Biochemist: Which surface of the target does this minibinder cover?

Structural biologist: A largely beta-stranded face, with its flanking loops, on a DUF11 domain-containing protein from Methylotenera sp. All structures and effects on binding here are computed, not measured.

Biochemist: The target sequence is: MNYSRMTSLLASALLLSTLSLSAFAAGSIELKSIAEVEKNTTNKDGKKETKRIIAKKVPPDGIVIYTTSFKNVGNKPAGNIVINNPIAEHTEYVADSAMGYNTDITFSADAGKNFASPEKLTVTSADGKVRPALASDYTHIKWTYKGELAEGKTSEVSFKAKVK

The starting binder is: QEEEEIEEALEEAIEEYSEEEAEEAREYARKLKNKGLLYVLLNLLQQTVTVEDDNGQPVRKKVPVQNIRQLLEQVEEEEEE

The predicted pose of the binder on its target:
């Protein structure tokens, strides 16, 4: 990088106070994610209950709840919102756990090449035989928000995965 | 072997971040002693959200590394039974 390019980048940072309009005019979605661990406890009445606490330690075979909120901080309705979440190695999707108000939820078992609803998703074994996909086969979750998210509104999606 | 797989996944997940954020993510991952938390970090780093801009073009958004760190580092002070 020559000196002229470095000066241009620094001037662009200063001029970005003047050029920030184009960056702020691009669809503005604010993302926040949390991860929580299910904790089974017994309350003072001796009844069992499951608590969700922010994940600080994940025990062996722990179930983690991932919640992502998205807020439209722009000045226009935001459309075609798609949340794509790979399922990390050494974790396994908990069947039927994906949630998202006003979303269509689809899954991939082939590294994001094909997405389908759970009842339609299949895997092809090495011998060419097709079987229904199991939650342990899932590699990705995709939420497609239906319609537009109005200015100032927030929505969220969530799913659970077990750490192996 | 598992640590090698985690390192590969981390490097893939941070490719879409700026070099400053990528280094921040690497430093944080090195501090994590619990492998379960490393997998949580990887899940959060890999998430993307696509939204249309004003011209109908898709824009990819990711959760800032600083926000992920703040979330995970604040757990001790807010944990309740």
């Amino acid at each position: 990088m020559n000196y002229s390019r470095m000066t241009s980048l620094l001037a662009s940072a200063l001029l970005l106070s003047t050029l920030s309009l184009s960056a702020f005019a691009a669809g503005s979605i604010e993302l926040k994610s949390i991860a929580e661990v299910e904790k089974n406890t017994t309350n003072k009445d001796g009844k069992k209950e499951t608590k969700r606490i922010i994940a600080k330690k994940v025990p062996p075979d722990g179930i983690v709840i991932y919640t992502t909120s998205f807020k439209n901080v722009g000045n226009k309705p935001a459309g075609n919102i798609v949340i794509n979440n790979p399922i990390a190695e050494h974790t396994e999707y908990v069947a039927d756990s994906a949630m998202g108000y006003n979303t269509d939820i689809t899954f991939s078992a082939d590294a994001g090449k094909n997405f389908a609803s759970p009842e339609k998703l299949t895997v092809t074994s090495a011998d060419g035989k097709v079987r229904p996909a199991l939650a342990s086969d899932y590699t990705h979750i995709k939420w497609t928000y239906k319609g537009e998210l109005a200015e100032g509104k927030t929505s969220e999606v969530s799913f659970k995965a077990k750490v192996k | 072997q598992e640590e090698e797989e985690i390192e590969e996944a981390l490097e893939e997940a941070i490719e879409e971040y700026s070099e400053e954020e990528a280094e921040e993510a690497r430093e944080y991952a090195r501090k994590l002693k619990n492998k379960g938390l490393l997998y949580v970090l990887l899940n959060l780093l890999q998430q993307t959200v696509t939204v249309e801009d004003d011209n109908g073009q898709p824009v990819r958004k990711k959760v800032p590394v600083q926000n992920i760190r703040q979330l995970l580092e604040q757990v001790e002070e807010e944990e309740e039974e």

In the binder, Leu44 only brushes target Ser33 and Tyr66. What does L44K do?

Structural biologist: Computed binding goes down. Lysine meets Ser33 and hydrogen-bonds to target Thr68, but the binder shifts and loses contacts with target Val58 and His90, which may outweigh the gain.

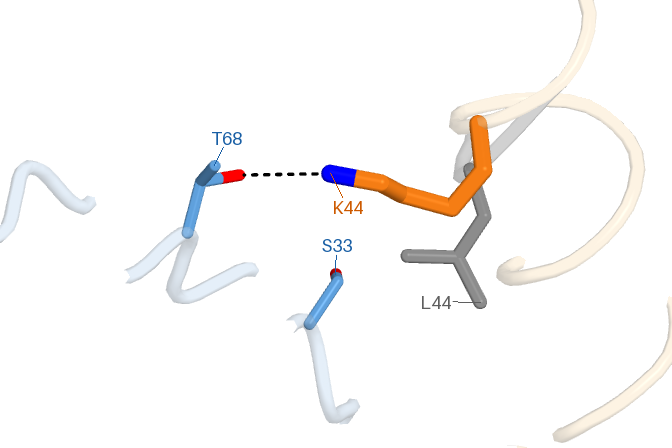
L44K near target Ser33 and Thr68, with the old side chain gray, the new one orange and target residues blue. Throughout, dashed lines are the polar contacts of just the one model drawn; a bond that most other predictions lack is treated as absent in the text.

Biochemist: And K61N, where the lysine grazes target Gly27, Ile29 and Leu31?

Structural biologist: It is computed to be unfavorable. Asparagine also sits loosely there, and may suit these nonpolar neighbors less than lysine's long hydrocarbon stem. The starting binder remains the working design.

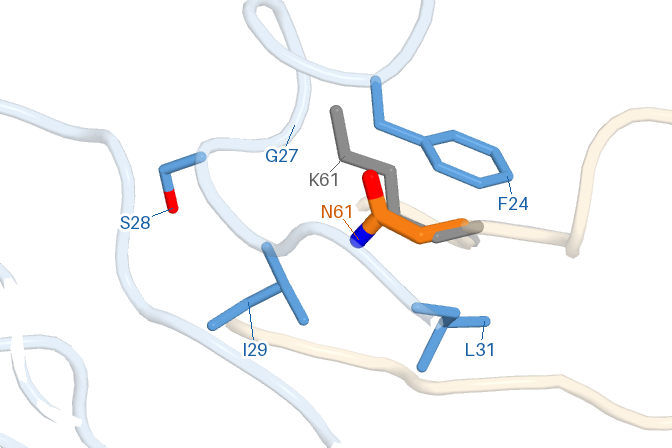
K61N beside target Ile29 and Leu31.

Biochemist: Binder Glu79 lies just within reach of target Lys56. What about E79D?

Structural biologist: Computed binding is about the same. Aspartate rests against Lys56 and preserves the charge, but is not kept.

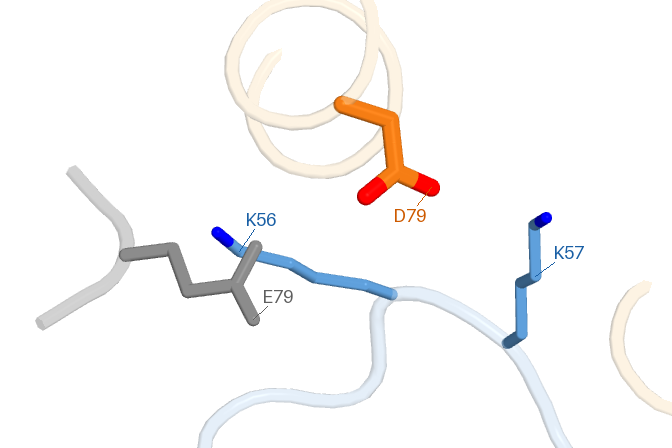
E79D near target Lys56 and Lys57.

Biochemist: Take N43Y/E52H/E81D. Asn43 hydrogen-bonds to target Tyr66 and the Ala88 backbone, Glu52 to target Gly79 and Asn80, and Glu81 has no lasting partner.

Structural biologist: Together they are computed to be unfavorable. Tyrosine reaches target Asn85 and Phe159, but the pose moves, and the hydrogen bonds to Ala88, Gly79 and Asn80 disappear. Those losses could explain it, though no replacement can be singled out.

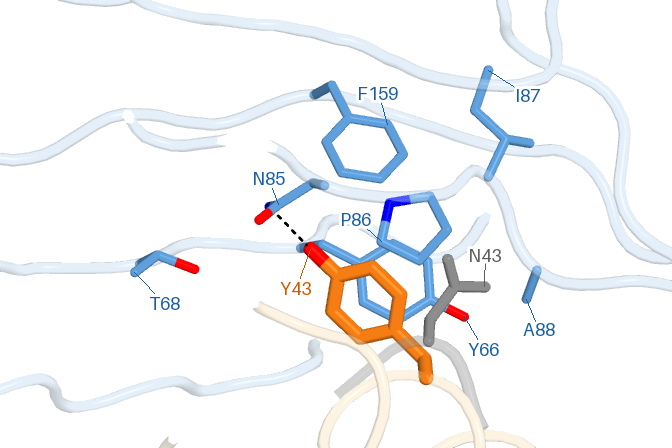
N43Y among target Tyr66, Asn85, Ala88 and Phe159.

Biochemist: Val49, on the binder's first strand, nestles against target Leu31 and Ile83. How does V49K fare?

Structural biologist: Computed binding goes down sharply, and the complex cannot be modelled reliably. Burying a charge between hydrophobic side chains is probably too costly.

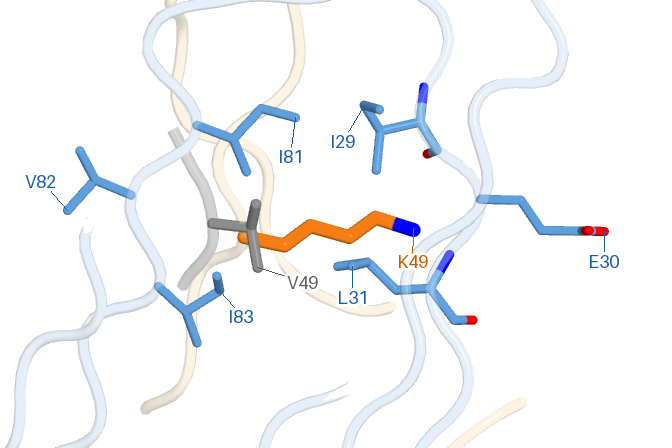
V49K, overlaid on the earlier pose, near target Leu31 and Ile83.

Biochemist: Binder Val63 also leans on target Leu31. What happens with V63Q?

Structural biologist: Computed binding hardly moves. Glutamine skims target Leu31, Lys32 and Ser33, suggesting a tolerant position. Valine stays.

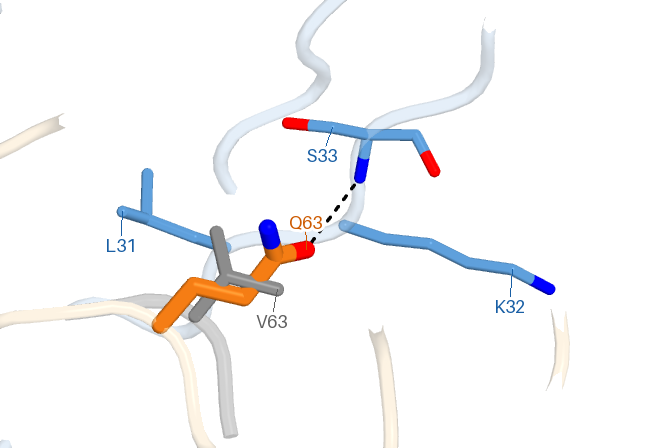
V63Q alongside target Leu31, Lys32 and Ser33.

Biochemist: What about V49I, at the valine facing target Leu31 and Ile83?

Structural biologist: That is computed to be unfavorable. Isoleucine adds target Ile81, but binder Gln47 and Leu37 lose some packing. The site seems to select for size as well as hydrophobicity.

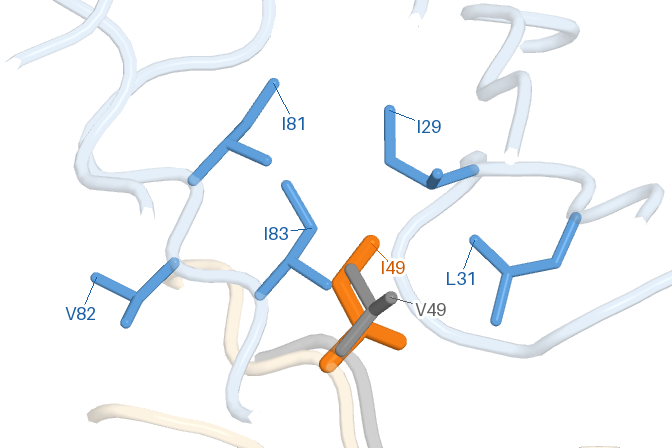
V49I with target Leu31, Ile81 and Ile83.

Biochemist: And N43Q, replacing the asparagine bonded to target Tyr66 and Ala88?

Structural biologist: Computed binding goes up. Glutamine gives up the Tyr66 hydrogen bond but still lies against that ring, reaches target Phe159, and bonds to the backbone of both Pro86 and Ala88. Its extra methylene probably places the amide better. This becomes the working design.

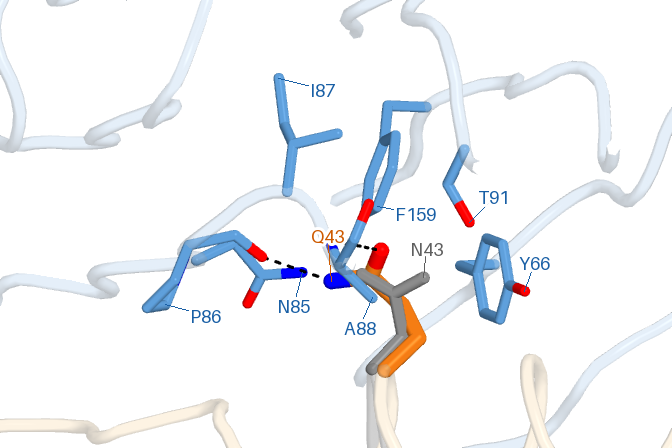
N43Q among target Tyr66, Pro86, Ala88 and Phe159.

Biochemist: On the same helix, Tyr39 contacts target His90 and Val163. What does Y39L bring?

Structural biologist: It is computed to be favorable and is carried forward. Leucine sits against target His90 and Thr91, binder Glu2 and Ile6 make new contacts with His90, and binder Lys35 bonds to the target's Lys164 backbone. The smaller side chain may let its neighbors settle closer.

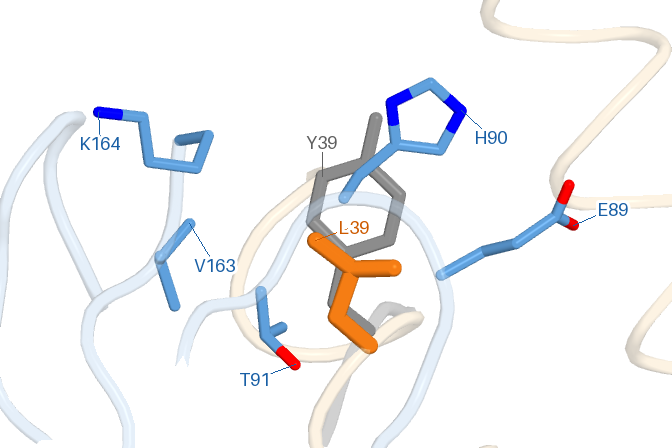
Y39L near target His90, Thr91 and Val163.

Biochemist: What if that lysine, bonded to target Lys164, is replaced through K35R?

Structural biologist: Computed binding is essentially unchanged. Arginine makes the same backbone bond, so either basic residue seems to serve. The working design stands.

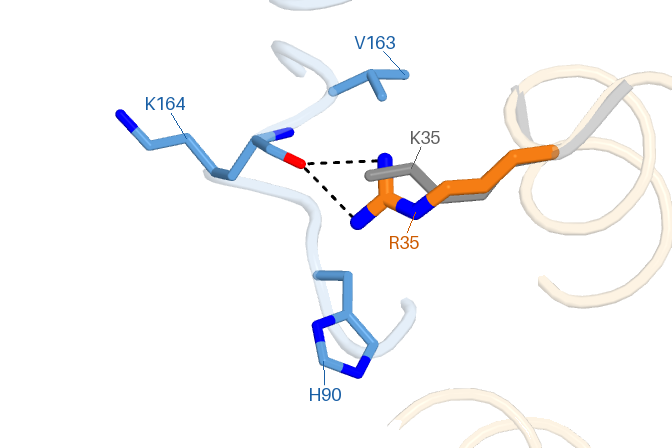
K35R near target Val163 and Lys164.

Biochemist: Consider Q43S/V51I/K61E. Gln43 holds the target backbone at Pro86 and Ala88, Val51 contacts target Ile29, Ala78 and Ile81, and Lys61 brushes target Ile29 and Leu31.

Structural biologist: Computed binding goes down steeply. Serine bonds to target Tyr66 but loses the backbone bonds and Phe159. Isoleucine retains Ile29 and Ile81, while glutamate puts an acid near Leu31. Serine's short reach is a plausible cause, but this variant cannot separate the effects.

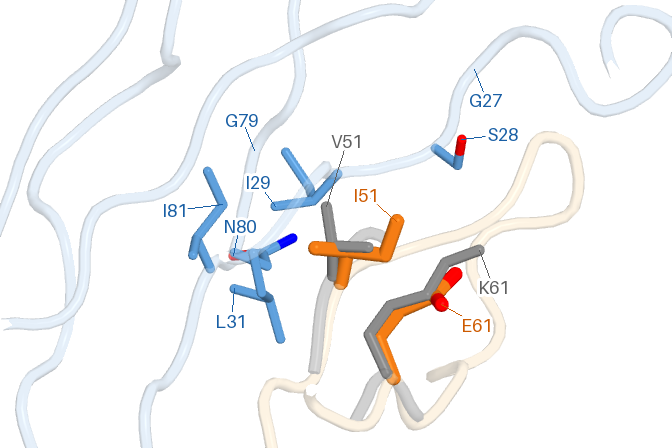
V51I and K61E near target Ile29, Leu31 and Ile81.

Biochemist: Binder Gln74 makes glancing contact with target Ile54. Does Q74E matter?

Structural biologist: It is computed to be neutral and is not adopted. Glutamate finds no steady partner, and there was probably little to lose.

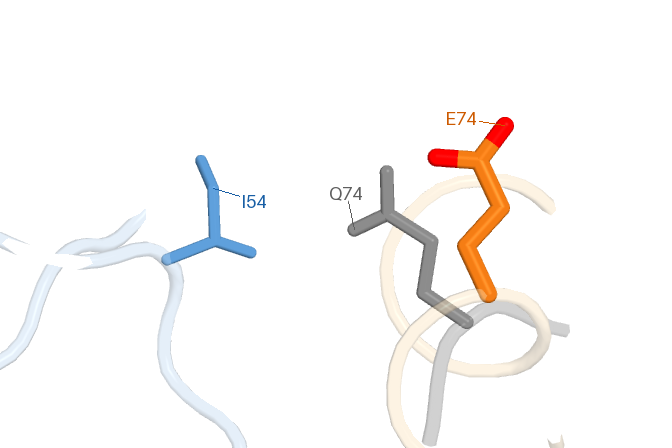
Q74E near target Ile54.

Biochemist: How about K35R/K61I/N67Q? Lys35 and Asn67 bond to the target backbone at Lys164 and Ser33, respectively, and Lys61 skims target Ile29 and Leu31.

Structural biologist: Computed binding goes up, and all three enter the working design. Arginine keeps its bond, and isoleucine gives Ile29 and Leu31 a hydrophobic partner. Glutamine lies along target Lys32, bonding to the backbone of Leu31 and Ser33. Since K35R alone was neutral, the gain probably comes from K61I, N67Q or both.

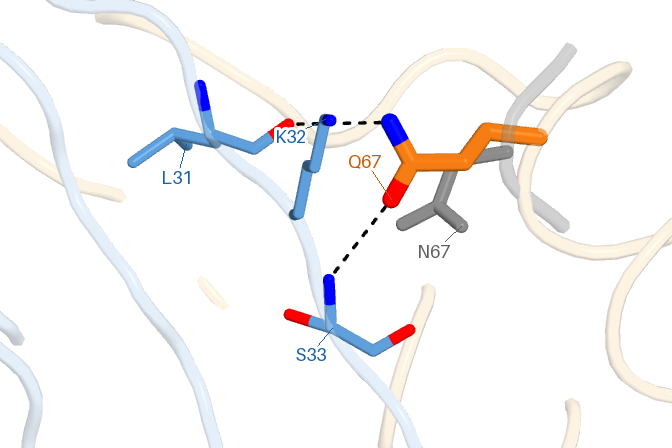
N67Q along target Leu31, Lys32 and Ser33.

Biochemist: Binder Val40 rests on target Val64 and Tyr66. What follows from V40I?

Structural biologist: Computed binding stays about level. Isoleucine keeps both contacts and adds target Ala35, so there seems to be room for it. Valine is retained.

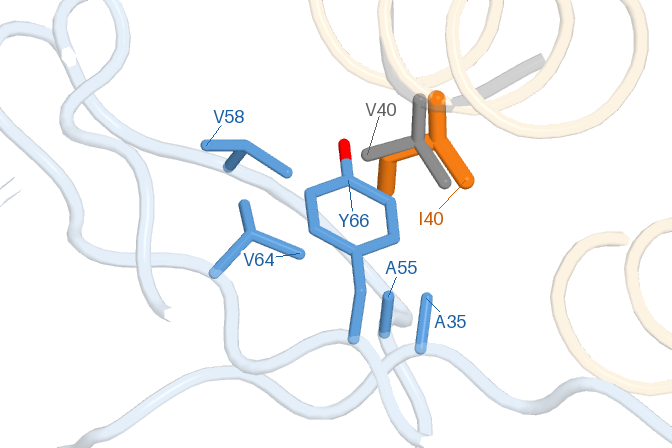
V40I with target Ala35, Val64 and Tyr66.

Biochemist: And V40D, against the same target Val64 and Tyr66?

Structural biologist: It is computed to be strongly unfavorable. Aspartate touches Ala35 but loses both original partners, and some contacts with target His90 go too. This nonpolar patch probably cannot compensate for stripping water from a carboxylate.

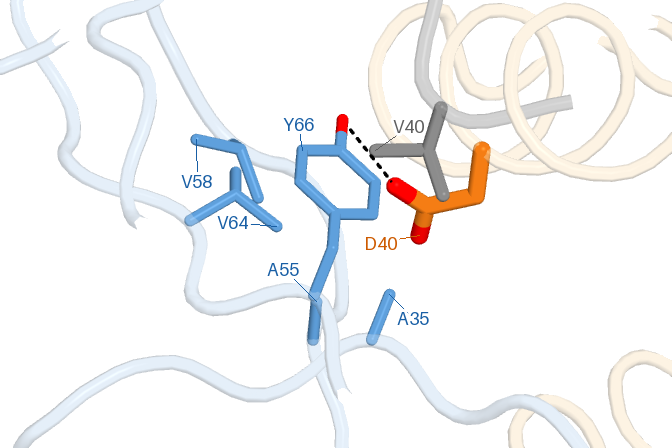
V40D with target Ala35, Val64 and Tyr66.

Biochemist: In a binder loop, Asn34 hydrogen-bonds to the backbone of target Val58. What does N34D change?

Structural biologist: Little in computed binding, so it is left out. Aspartate preserves that bond and meets target Lys57, apparently an equivalent fit.

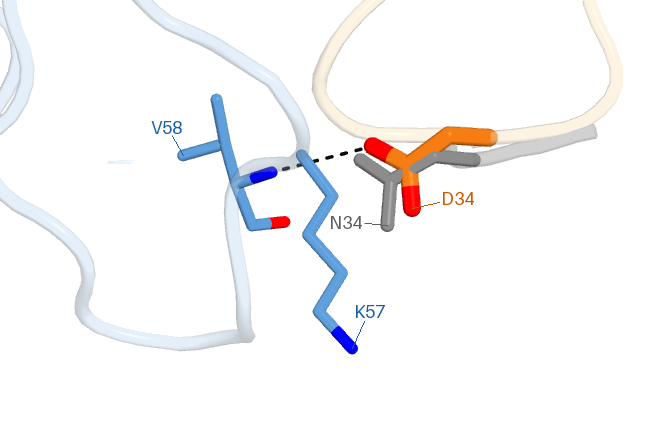
N34D beside target Lys57 and Val58.

Biochemist: Take L42D/T50S/V51R. Leu42 touches target Ala88, Thr50 pairs its backbone with target Val82, and Val51 sits against target Ile29 and Ile81.

Structural biologist: Computed binding goes down a long way, and the binder repositions. Serine maintains the pairing, but aspartate loses Ala88, and arginine leaves both isoleucines and bonds to the target's Gly27 backbone. Trading hydrophobic contacts for charges is the likely problem, though the individual costs are unknown.

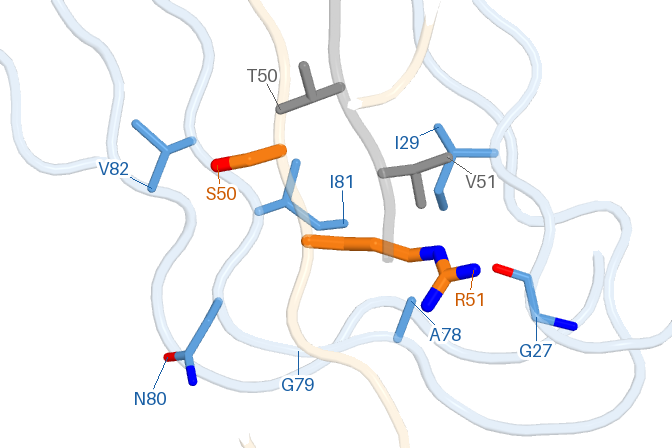
V51R and T50S near target Gly27, Ile29, Ile81 and Val82.

Biochemist: What about Q74E in the present working design, where the glutamine grazes target Ile54 and Lys56?

Structural biologist: Again it is computed to be neutral and is not kept. Glutamate forms no persistent contact, even with that lysine nearby.

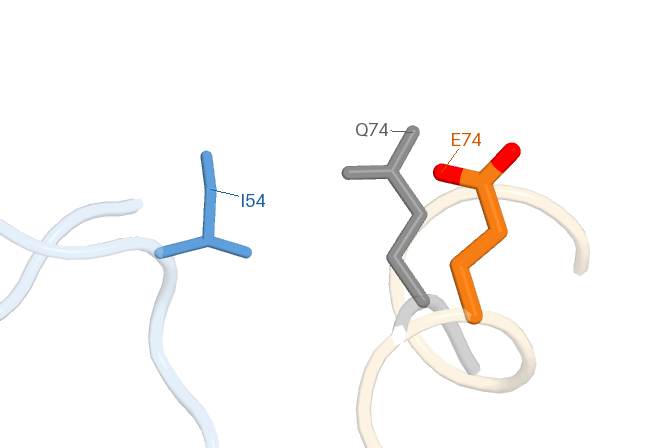
Q74E in the current design, near target Ile54.

Biochemist: Which design comes out best overall?

Structural biologist: The one carrying K35R/Y39L/N43Q/K61I/N67Q. Its computed binding is far above the starting binder's, and its interface is predicted with confidence.

Its sequence is: QEEEEIEEALEEAIEEYSEEEAEEAREYARKLKNRGLLLVLLQLLQQTVTVEDDNGQPVRIKVPVQQIRQLLEQVEEEEEE

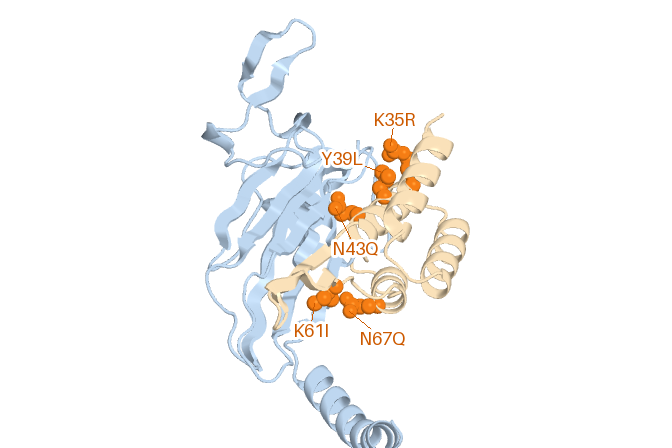
The final complex, with the target pale blue, the binder pale orange and side chains that differ from the start as orange spheres.

Biochemist: So what does this target want from a binder?

Structural biologist: The predictions favor a strand whose backbone, at Thr48, Thr50 and Glu52, pairs with target Asn84, Val82 and Gly79. Its Val49 and Val51 cover the target's Ile29, Leu31, Ile81 and Ile83, with Ile61 alongside. On the binder's central helix, they favor valine or isoleucine at 40 against target Val64 and Tyr66, and leucine over tyrosine at 39 beside target His90.

Among polar contacts, they favor Gln43 reaching the target backbone at Pro86 and Ala88. Gln67 makes similar bonds at target Leu31 and Ser33, though its contribution is not isolated. Gln47, never varied, bonds to target Ser33, Thr68 and Asn85. Binder positions 34, 35, 63, 74 and 79 tolerate the replacements tried.

The predictions argue against aspartate at 40, lysine at 44 or 49, even the modest extra bulk of isoleucine at 49, and asparagine at 61. Charges at 42 and 51 and serine at 43 are also suspect, though they appear only in combinations.